A nanobody against an Acinetobacter johnsonii SWIM zinc finger protein

The surface this nanobody covers is a stretch of beta strands and neighbouring loops, with acidic side chains lying among aromatic ones. It belongs to a SWIM zinc finger family protein from Acinetobacter johnsonii, and the sequence here may be a single domain. All structures and outcomes come from computation, so each change in binding is a prediction and never a measurement.

Target: MSSLINFLSRFSNATLQRSLSYAKHIDRETIEFFEENDDVTMYAQIEGTDYYDTAITYNLKKDRLIDDDCTCPVGYNCKHAAALARLFFQEYRQEFQQRYADSQS

Starting nanobody: QVQLVESGGGLVRTGGSLRLSCAASGSIYHRHRRKWYRQAPGLQREWIATIGLGRRRKYASSVEGRFTGSRENEETVYLYLNNLEPEDTAVYYCEVVDFLLGVSYWGQGTQVTVSS

Modelled complex:
């Protein structure tokens, strides 16, 4: 609970609240990951008024979000990025951290 | 498939300005992240700018404040080079990052030469 709250702390409470309704609008067939150095960028298309290209960047070493980007009018720190970040924490972070820990041994 | 052409390089005096262009062609259904690199003679290729999917712009410290990236549309981004110095002399490359395919594409580069 508190680790999810810390993970999402770059987003305002209002943004986080509104992001809850967008979980169902993430097009899971478009989810892709781009890895570079210790960074993992998660991309997906998210349906709102239009379809938005949304990306978040997670640093494996620091175990935190370091950037986000979205084609919506807000551009970043938006509810779409927050929804994608929540999904990453809930469903993908543990796998990436496990692989990272394994690579350190 | 995406093909990528950089252009806008040339010879300028110290203190001059140029606008580089990175034009992608092909079927474009979503935006691509664009990254600018340069390679000076005898040096390794260095990252200098990232033009994100939306409003996100990032720059290397060596060029921050002097170089500005912008997106015209899905196909074309620009890099504005201001207050150029002889040390900015390099071939400038654009990388198109296609997150949906998990690949990237590179152009041929465009030469920038800054005279004293």
């Amino acid at each position: 609970m508190s680790s999810l709250i810390n993970f999402l702390s770059r987003f305002s409470n209002a943004t986080l609240q509104r992001s809850l309704s967008y979980a169902k609008h993430i097009d899971r067939e478009t989810i892709e990951f781009f890895e570079e150095n210790d960074d993992v960028t998660m991309y997906a298309q998210i349906e709102g008024t239009d379809y938005y290209d949304t990306a978040i960047t997670y640093n494996l070493k620091k175990d935190r979000l370091i950037d986000d980007d979205c084609t919506c009018p807000v551009g970043y720190n938006c509810k779409h990025a927050a929804a994608l970040a929540r999904l990453f924490f809930q469903e993908y972070r543990q796998e990436f951290q496990q692989r990272y820990a394994d690579s350190q041994s | 498939q995406v093909q990528l052409v950089e252009s806008g390089g040339g010879l300028v005096r110290t203190g001059g300005s140029l606008r580089l262009s990175c034009a992608a062609s092909g079927s474009i259904y979503h935006r691509h992240r664009r990254k600018w690199y340069r390679q000076a003679p005898g040096l390794q290729r260095e990252w200098i700018a990232t033009i994100g999917l939306g409003r996100r712009r990032k720059y290397a410290s060596s060029v921050e404040g002097r170089f500005t990236g912008s997106r015209e549309n899905e196909e074309t981004v620009y890099l504005y080079l201001n207050n150029l110095e002889p040390e900015d002399t390099a071939v400038y490359y654009c990388e198109v990052v296609d997150f949906l395919l998990g690949v990237s594409y590179w152009g041929q580069g465009t030469q920038v030469t800054v005279s004293s």

Numbering is sequential along each chain, with no antibody scheme. Substitutions are always in the nanobody, whose binding loops are CDR1, CDR2 and CDR3. Each trial is made on, and compared with, the working design, meaning the best so far. At the outset this is the starting nanobody, which has no reliable modelled placement on the target.

Q: In trial 1, what does R55S in CDR2 do?

A: It is predicted to be harmless, but brings no gain and is not kept. A long, positive side chain becomes a short, neutral one. Neither version docks convincingly, so no contacts can be compared.

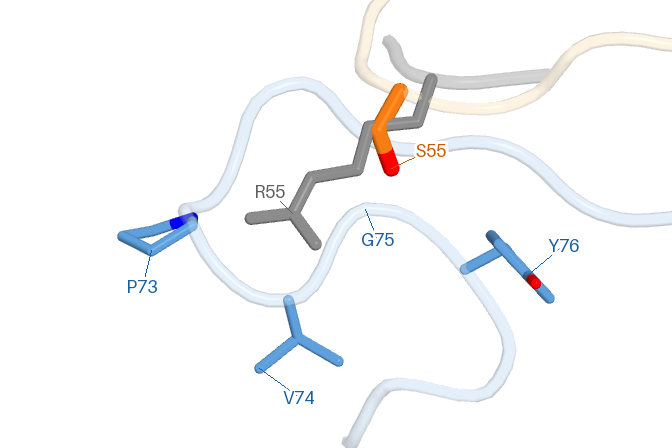
R55S near target P73, V74, G75 and Y76, with the old side chain gray, the new one orange and the target's residues blue. These views use one predicted model apiece and draw its polar contacts as dashes; the text follows the consensus of the predictions, so the two can differ.

Q: Trial 2 tries K58R, also in CDR2. What follows?

A: Predicted affinity stays about level, and K58 remains. Arginine preserves the positive charge and offers more hydrogen-bond donors, yet the nanobody's placement is still unresolved.

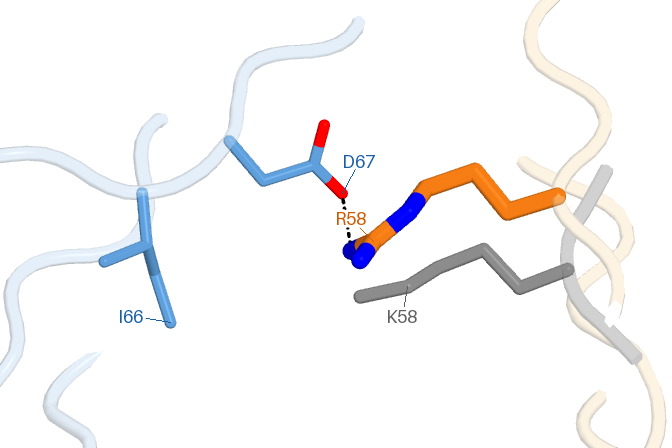
K58R beside target I66 and D67.

Q: Trial 3 combines H30R+K35R in CDR1 with L100M in CDR3. How does the set fare?

A: The modelled interface neither improves nor deteriorates, and the set is dropped. It adds positive charge to CDR1 and flexibility to a hydrophobic side chain in CDR3, without settling the nanobody onto a site.

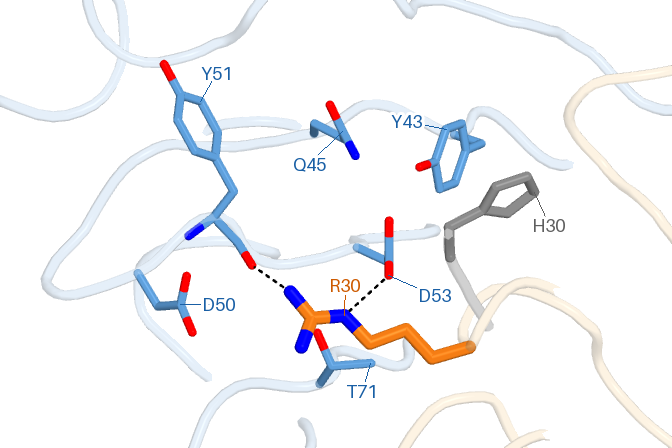
H30R with target Y43, Q45, D50, Y51, D53 and T71.

Q: What comes of L53A+G54E+F99L, spanning CDR2 and CDR3, in trial 4?

A: The combination is predicted to be harmful and is discarded. Two hydrophobic side chains shrink, and a flexible glycine becomes an acid. With no dependable contacts before or after, the loss cannot be assigned to any one of them.

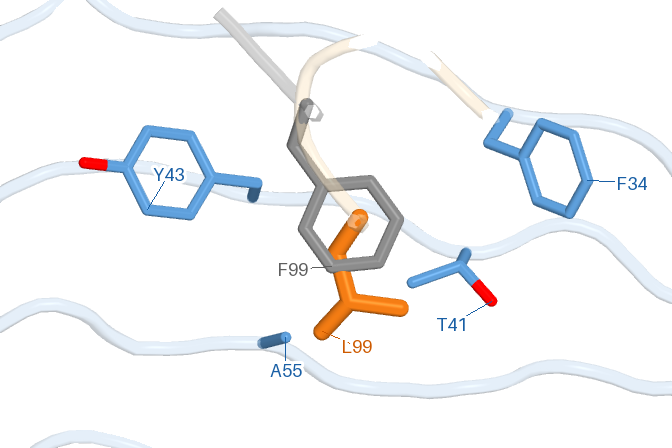
F99L among target F34, T41, Y43 and A55.

Q: Trial 5 makes F99Y in CDR3. Does the added hydroxyl matter?

A: Predicted affinity is essentially unchanged, so F99 stays. The aromatic ring is retained and can now hydrogen bond, but the complex is too uncertain to identify a partner.

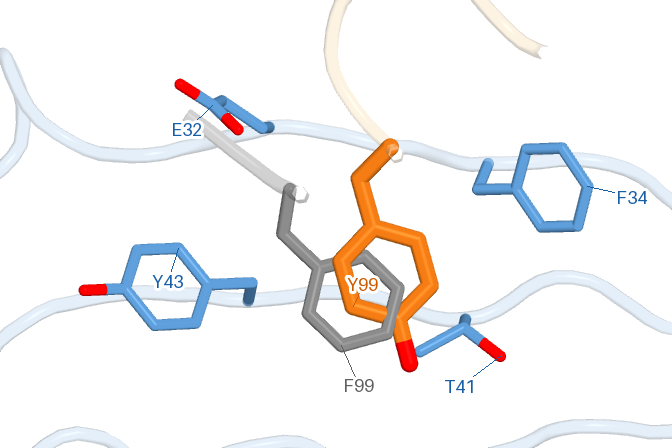
F99Y with target E32, F34, T41 and Y43.

Q: Trial 6 returns to CDR2 with R55L. What is the result?

A: It is predicted to be harmless and no more, and is not adopted. Arginine, serine and leucine fare alike here, which suggests that this side chain matters little while the nanobody lacks a defined position.

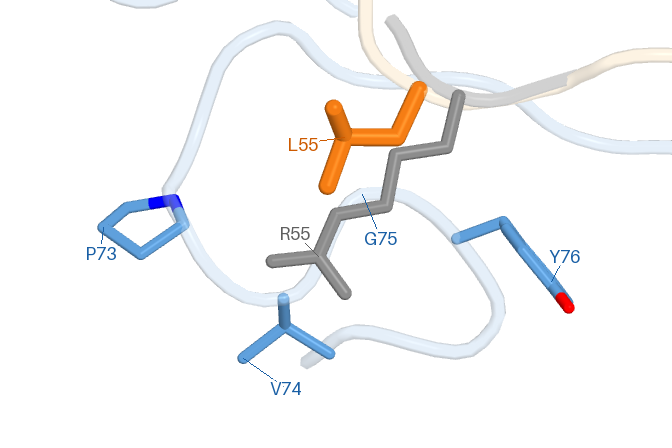
R55L near target P73, V74, G75 and Y76.

Q: In trial 7, how does R55E in CDR2 fare alongside V97G+L100T in CDR3?

A: R55E+V97G+L100T is predicted to destabilize the complex and is set aside. It reverses a charge and strips hydrophobic bulk from CDR3. Either could be costly on an acidic, aromatic surface, but there are no trustworthy contacts to decide between them.

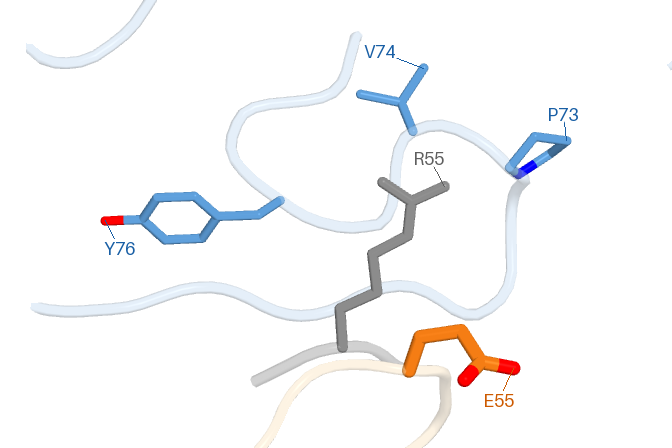
R55E beside target P73, V74 and Y76.

Q: Trial 8 brings together G52S+G54R in CDR2 and L100I in CDR3. What happens?

A: Predicted affinity falls, and the working design stands. Replacing both glycines may restrict the shapes CDR2 can take, while isoleucine moves a branch closer to the CDR3 backbone. The docking remains uncertain and does not explain the drop.

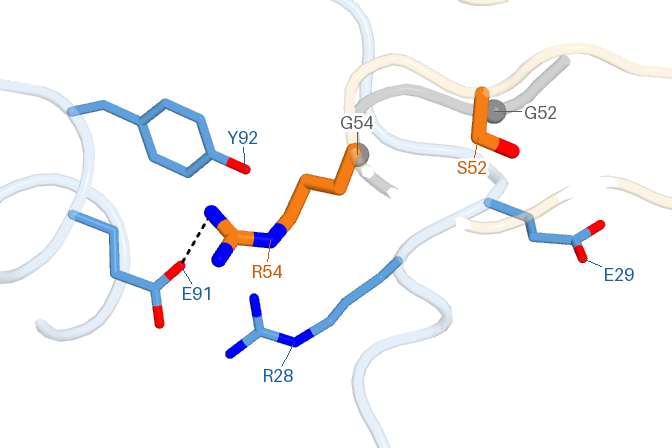
G54R and G52S with target R28, E29, E91 and Y92, the old binder laid onto the new pose.

Q: What does L53E in CDR2 do on its own in trial 9?

A: The modelled interface deteriorates, so L53 is retained. This lone substitution shows that leucine is preferred to glutamate here. Repulsion from the target's acids or lost hydrophobic surface could be responsible, though neither version has a firm placement to confirm it.

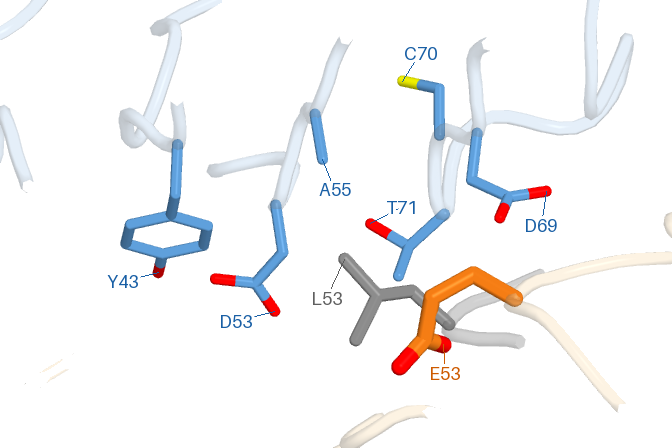
L53E among target Y43, D53, A55, D69, C70 and T71.

Q: Trial 10 tests L53T+G54P in CDR2 with L100F in CDR3. What is the effect?

A: The set is predicted to be harmful and is dropped. Proline constrains the backbone and removes its amide hydrogen, threonine is smaller and more polar than leucine, and phenylalanine adds bulk. No credible pose emerges to separate these effects.

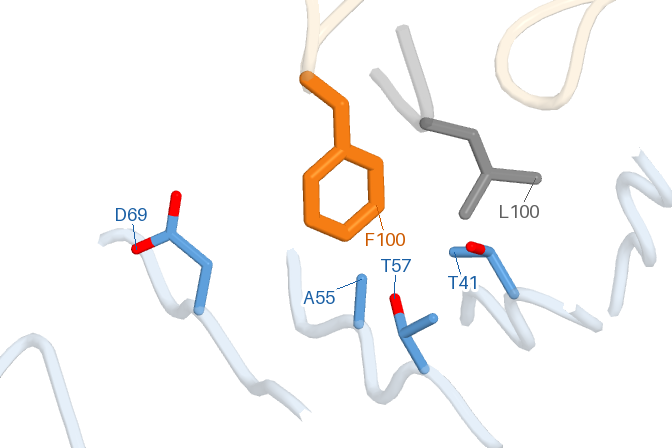
L100F with target T41, A55, T57 and D69, the old binder laid onto the new pose.

Q: Trial 11 places V97Y in CDR3. How does the design respond?

A: Predicted affinity falls, and V97 stays. A compact, branched side chain gives way to a large ring with a polar tip. It may fit poorly, but without a settled placement that is only an inference.

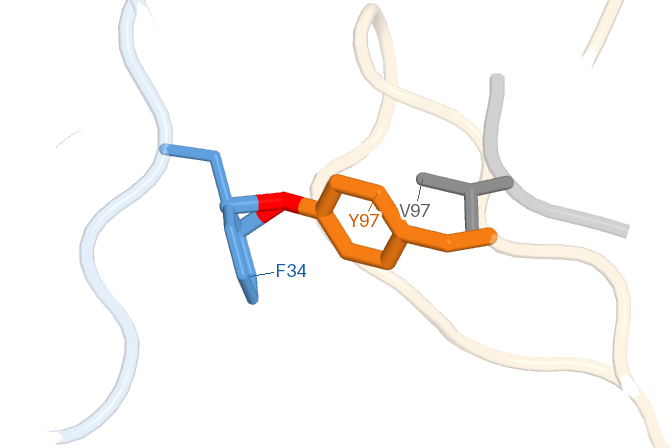
V97Y next to target F34.

Q: What about R56D in CDR2 with V97W+F99W in CDR3, in trial 12?

A: Together they are predicted to destabilize the complex, and none is kept. A positive charge turns negative and CDR3 gains two very large rings. The pose is again unresolved, so neither charge nor crowding can be singled out.

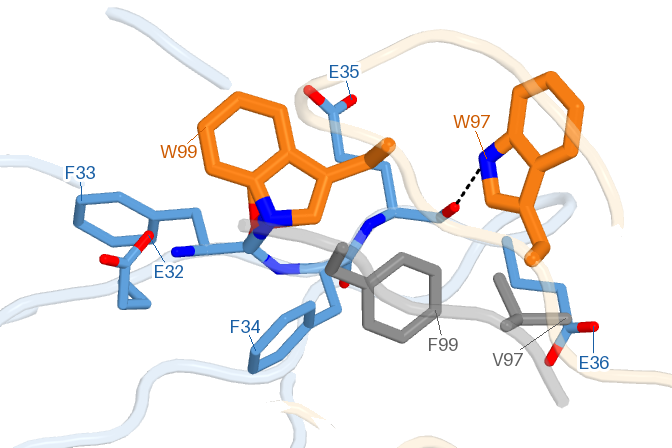
F99W and V97W with target E32, F33, F34, E35 and E36, the old binder laid onto the new pose.

Q: Trial 13 makes V97I in CDR3. What does one more carbon do?

A: The modelled interface improves, and V97I enters the working design. The nanobody now has a credible placement, with I97 resting against target F34. Isoleucine keeps valine's branched, hydrophobic character and reaches slightly further. Given the result with tyrosine, the position seems to suit a modest aliphatic extension better than a ring.

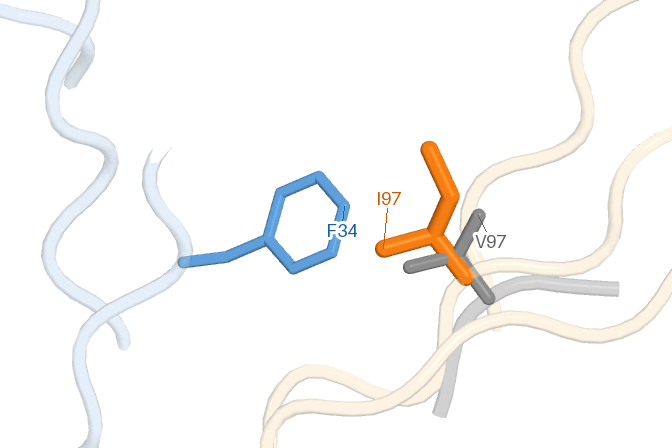
V97I next to target F34.

Q: In trial 14, what follows from R31L in CDR1?

A: It is predicted to be harmful, so R31 is retained. The arginine lies against target T71, whereas with leucine the nanobody loses its defined placement. That contact alone hardly explains the loss, but arginine's reach and positive charge plausibly help orient the loop on an acidic surface.

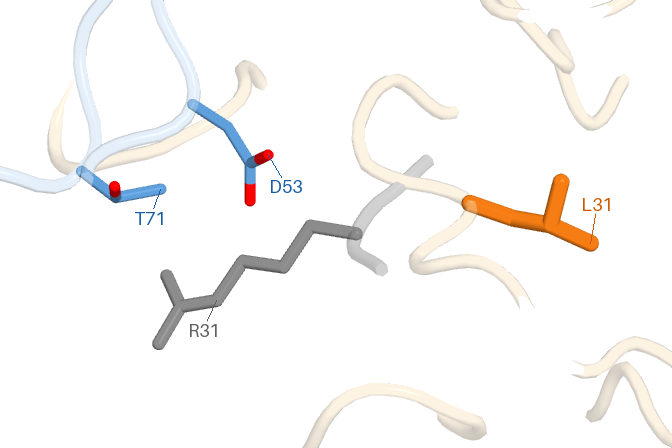
R31L with target D53 and T71, the variant laid onto the earlier design's pose.

Q: Trial 15 tries L100R in CDR3. How does it fare?

A: Predicted affinity rises, and L100R joins V97I in the working design. Leucine sits against target T30 and Y43. Arginine gives up T30 but still lies along Y43, adds a hydrogen bond to it, and forms a salt bridge with target D53. The gain probably comes from pairing a long hydrocarbon stem, suited to the ring, with a charged tip suited to the nearby acid.

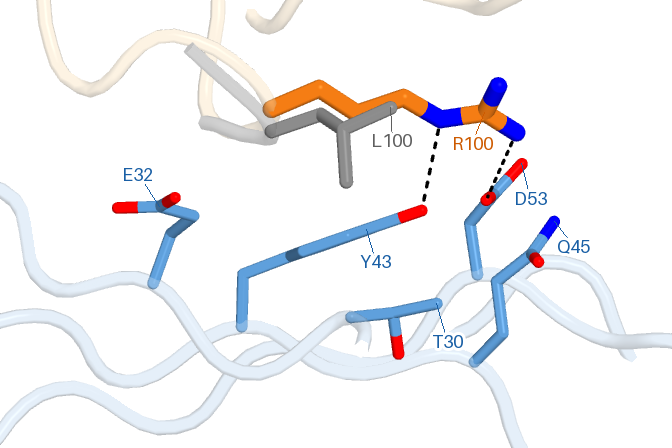
L100R among target T30, E32, Y43, Q45 and D53.

Q: Trial 16 combines G52E in CDR2 with F99M+R100K in CDR3. What is the outcome?

A: The set is predicted to stabilize the complex greatly, and all three substitutions are carried forward. G52 only grazes target D69, while E52 presses against it, bringing a negative charge close to target D67 and D69, which would normally be unfavorable. M99 keeps the phenylalanine's contacts with target F34 and Y43 but leaves T41. K100 gives up the arginine's links to target Y43 and D53 and lies against target E32.

The whole nanobody also shifts. Its Y29 now touches and hydrogen bonds to target E32, and its H30 hydrogen bonds to target D53. Nanobody L53 leaves target D69, R55 loses a hydrogen bond to the backbone of target P73, and nanobody E95 moves away from the like charge of target E36. The local changes do not obviously explain so large a gain. The new seating may be responsible, and no single substitution can take the credit.

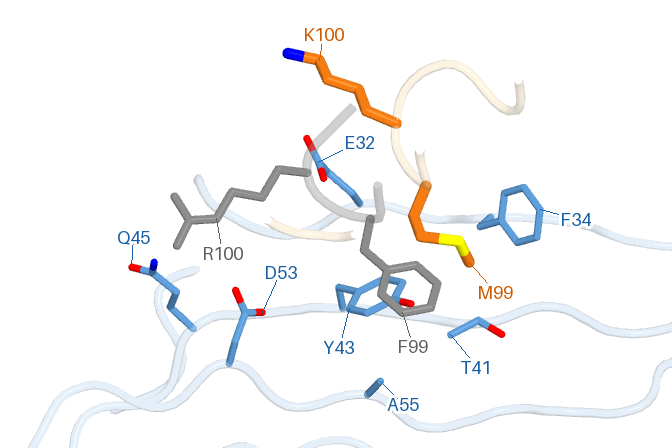
F99M and R100K with target E32, F34, T41, Y43, Q45, D53 and A55.

Q: What does R33Y in CDR1 do in trial 17?

A: Predicted affinity falls sharply, and R33 stays. The arginine forms a salt bridge with target E36. Neutral tyrosine cannot replace that pairing, and the nanobody no longer docks with any certainty. This suggests that the charge pair helps anchor the whole arrangement, although a poor fit of the ring could contribute.

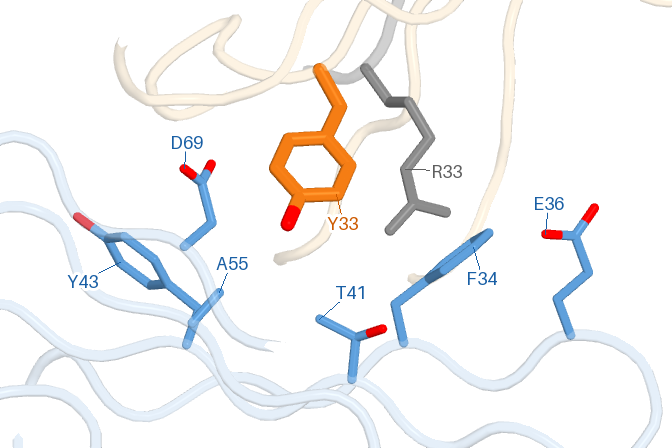
R33Y with target F34, E36, T41, Y43, A55 and D69.

Q: Trial 18 makes R31I in CDR1. What is the effect?

A: The modelled interface deteriorates, and the substitution is not kept. In the shifted pose, R31 forms salt bridges with target E32 and D53, hydrogen bonds to the backbone of target T30, and lies against target Y43 and D53. Isoleucine keeps only the Y43 contact. Nanobody H30 also loses its hydrogen bond to target D53, and a new contact between M99 and target T41 does not compensate. As with leucine, hydrophobic bulk seems a poor replacement for a long, charged side chain.

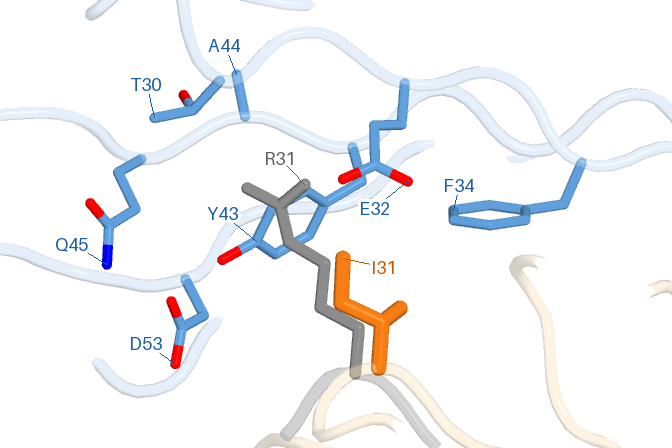
R31I among target T30, E32, F34, Y43, A44, Q45 and D53.

The best design overall comes from trial 16 and differs from the start by G52E+V97I+F99M+L100K. Its predicted binding is far better, and its interface is modelled with confidence.

Final nanobody: QVQLVESGGGLVRTGGSLRLSCAASGSIYHRHRRKWYRQAPGLQREWIATIELGRRRKYASSVEGRFTGSRENEETVYLYLNNLEPEDTAVYYCEVIDMKLGVSYWGQGTQVTVSS

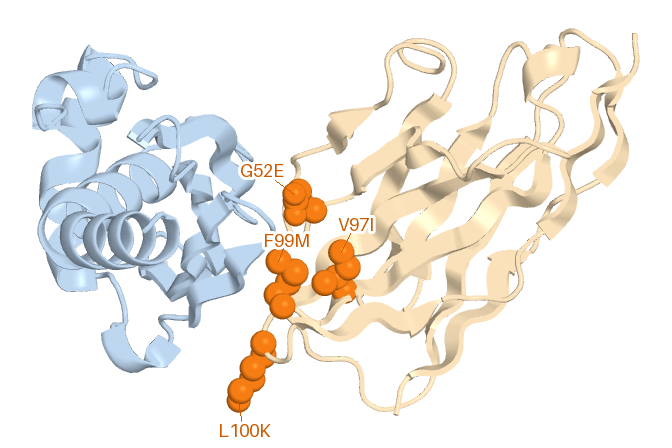
The whole final complex, with the target pale blue, the binder pale orange and the side chains that differ from the start as orange spheres.

The predictions favor a binder that meets this target's acids with long, positive side chains and covers its aromatic rings with medium-sized hydrophobic ones. The clearest evidence is in CDR1, where R31 bridges target E32 and D53, and R33 pairs with target E36. Nanobody K35, Y29 and H30 add polar contacts to the same acids. In CDR3, I97 and M99 cover target F34, with M99 also reaching Y43. Position 100 does well with a long, basic residue, although only arginine is tested alone.

CDR2 holds the other side of the modelled site. Nanobody R56 pairs with target D67 and D68, K58 pairs with D67, and the backbone of positions 54 to 56 hydrogen bonds to target D69. These contacts are less well tested, and E52 is no argument for placing an acid beside other acids, since it arrives only as part of a set.

The predictions argue against leucine or isoleucine at nanobody position 31, tyrosine at 33 or 97, and glutamate at 53. They favor keeping the CDR1 arginines and extending the contact with target F34 only modestly.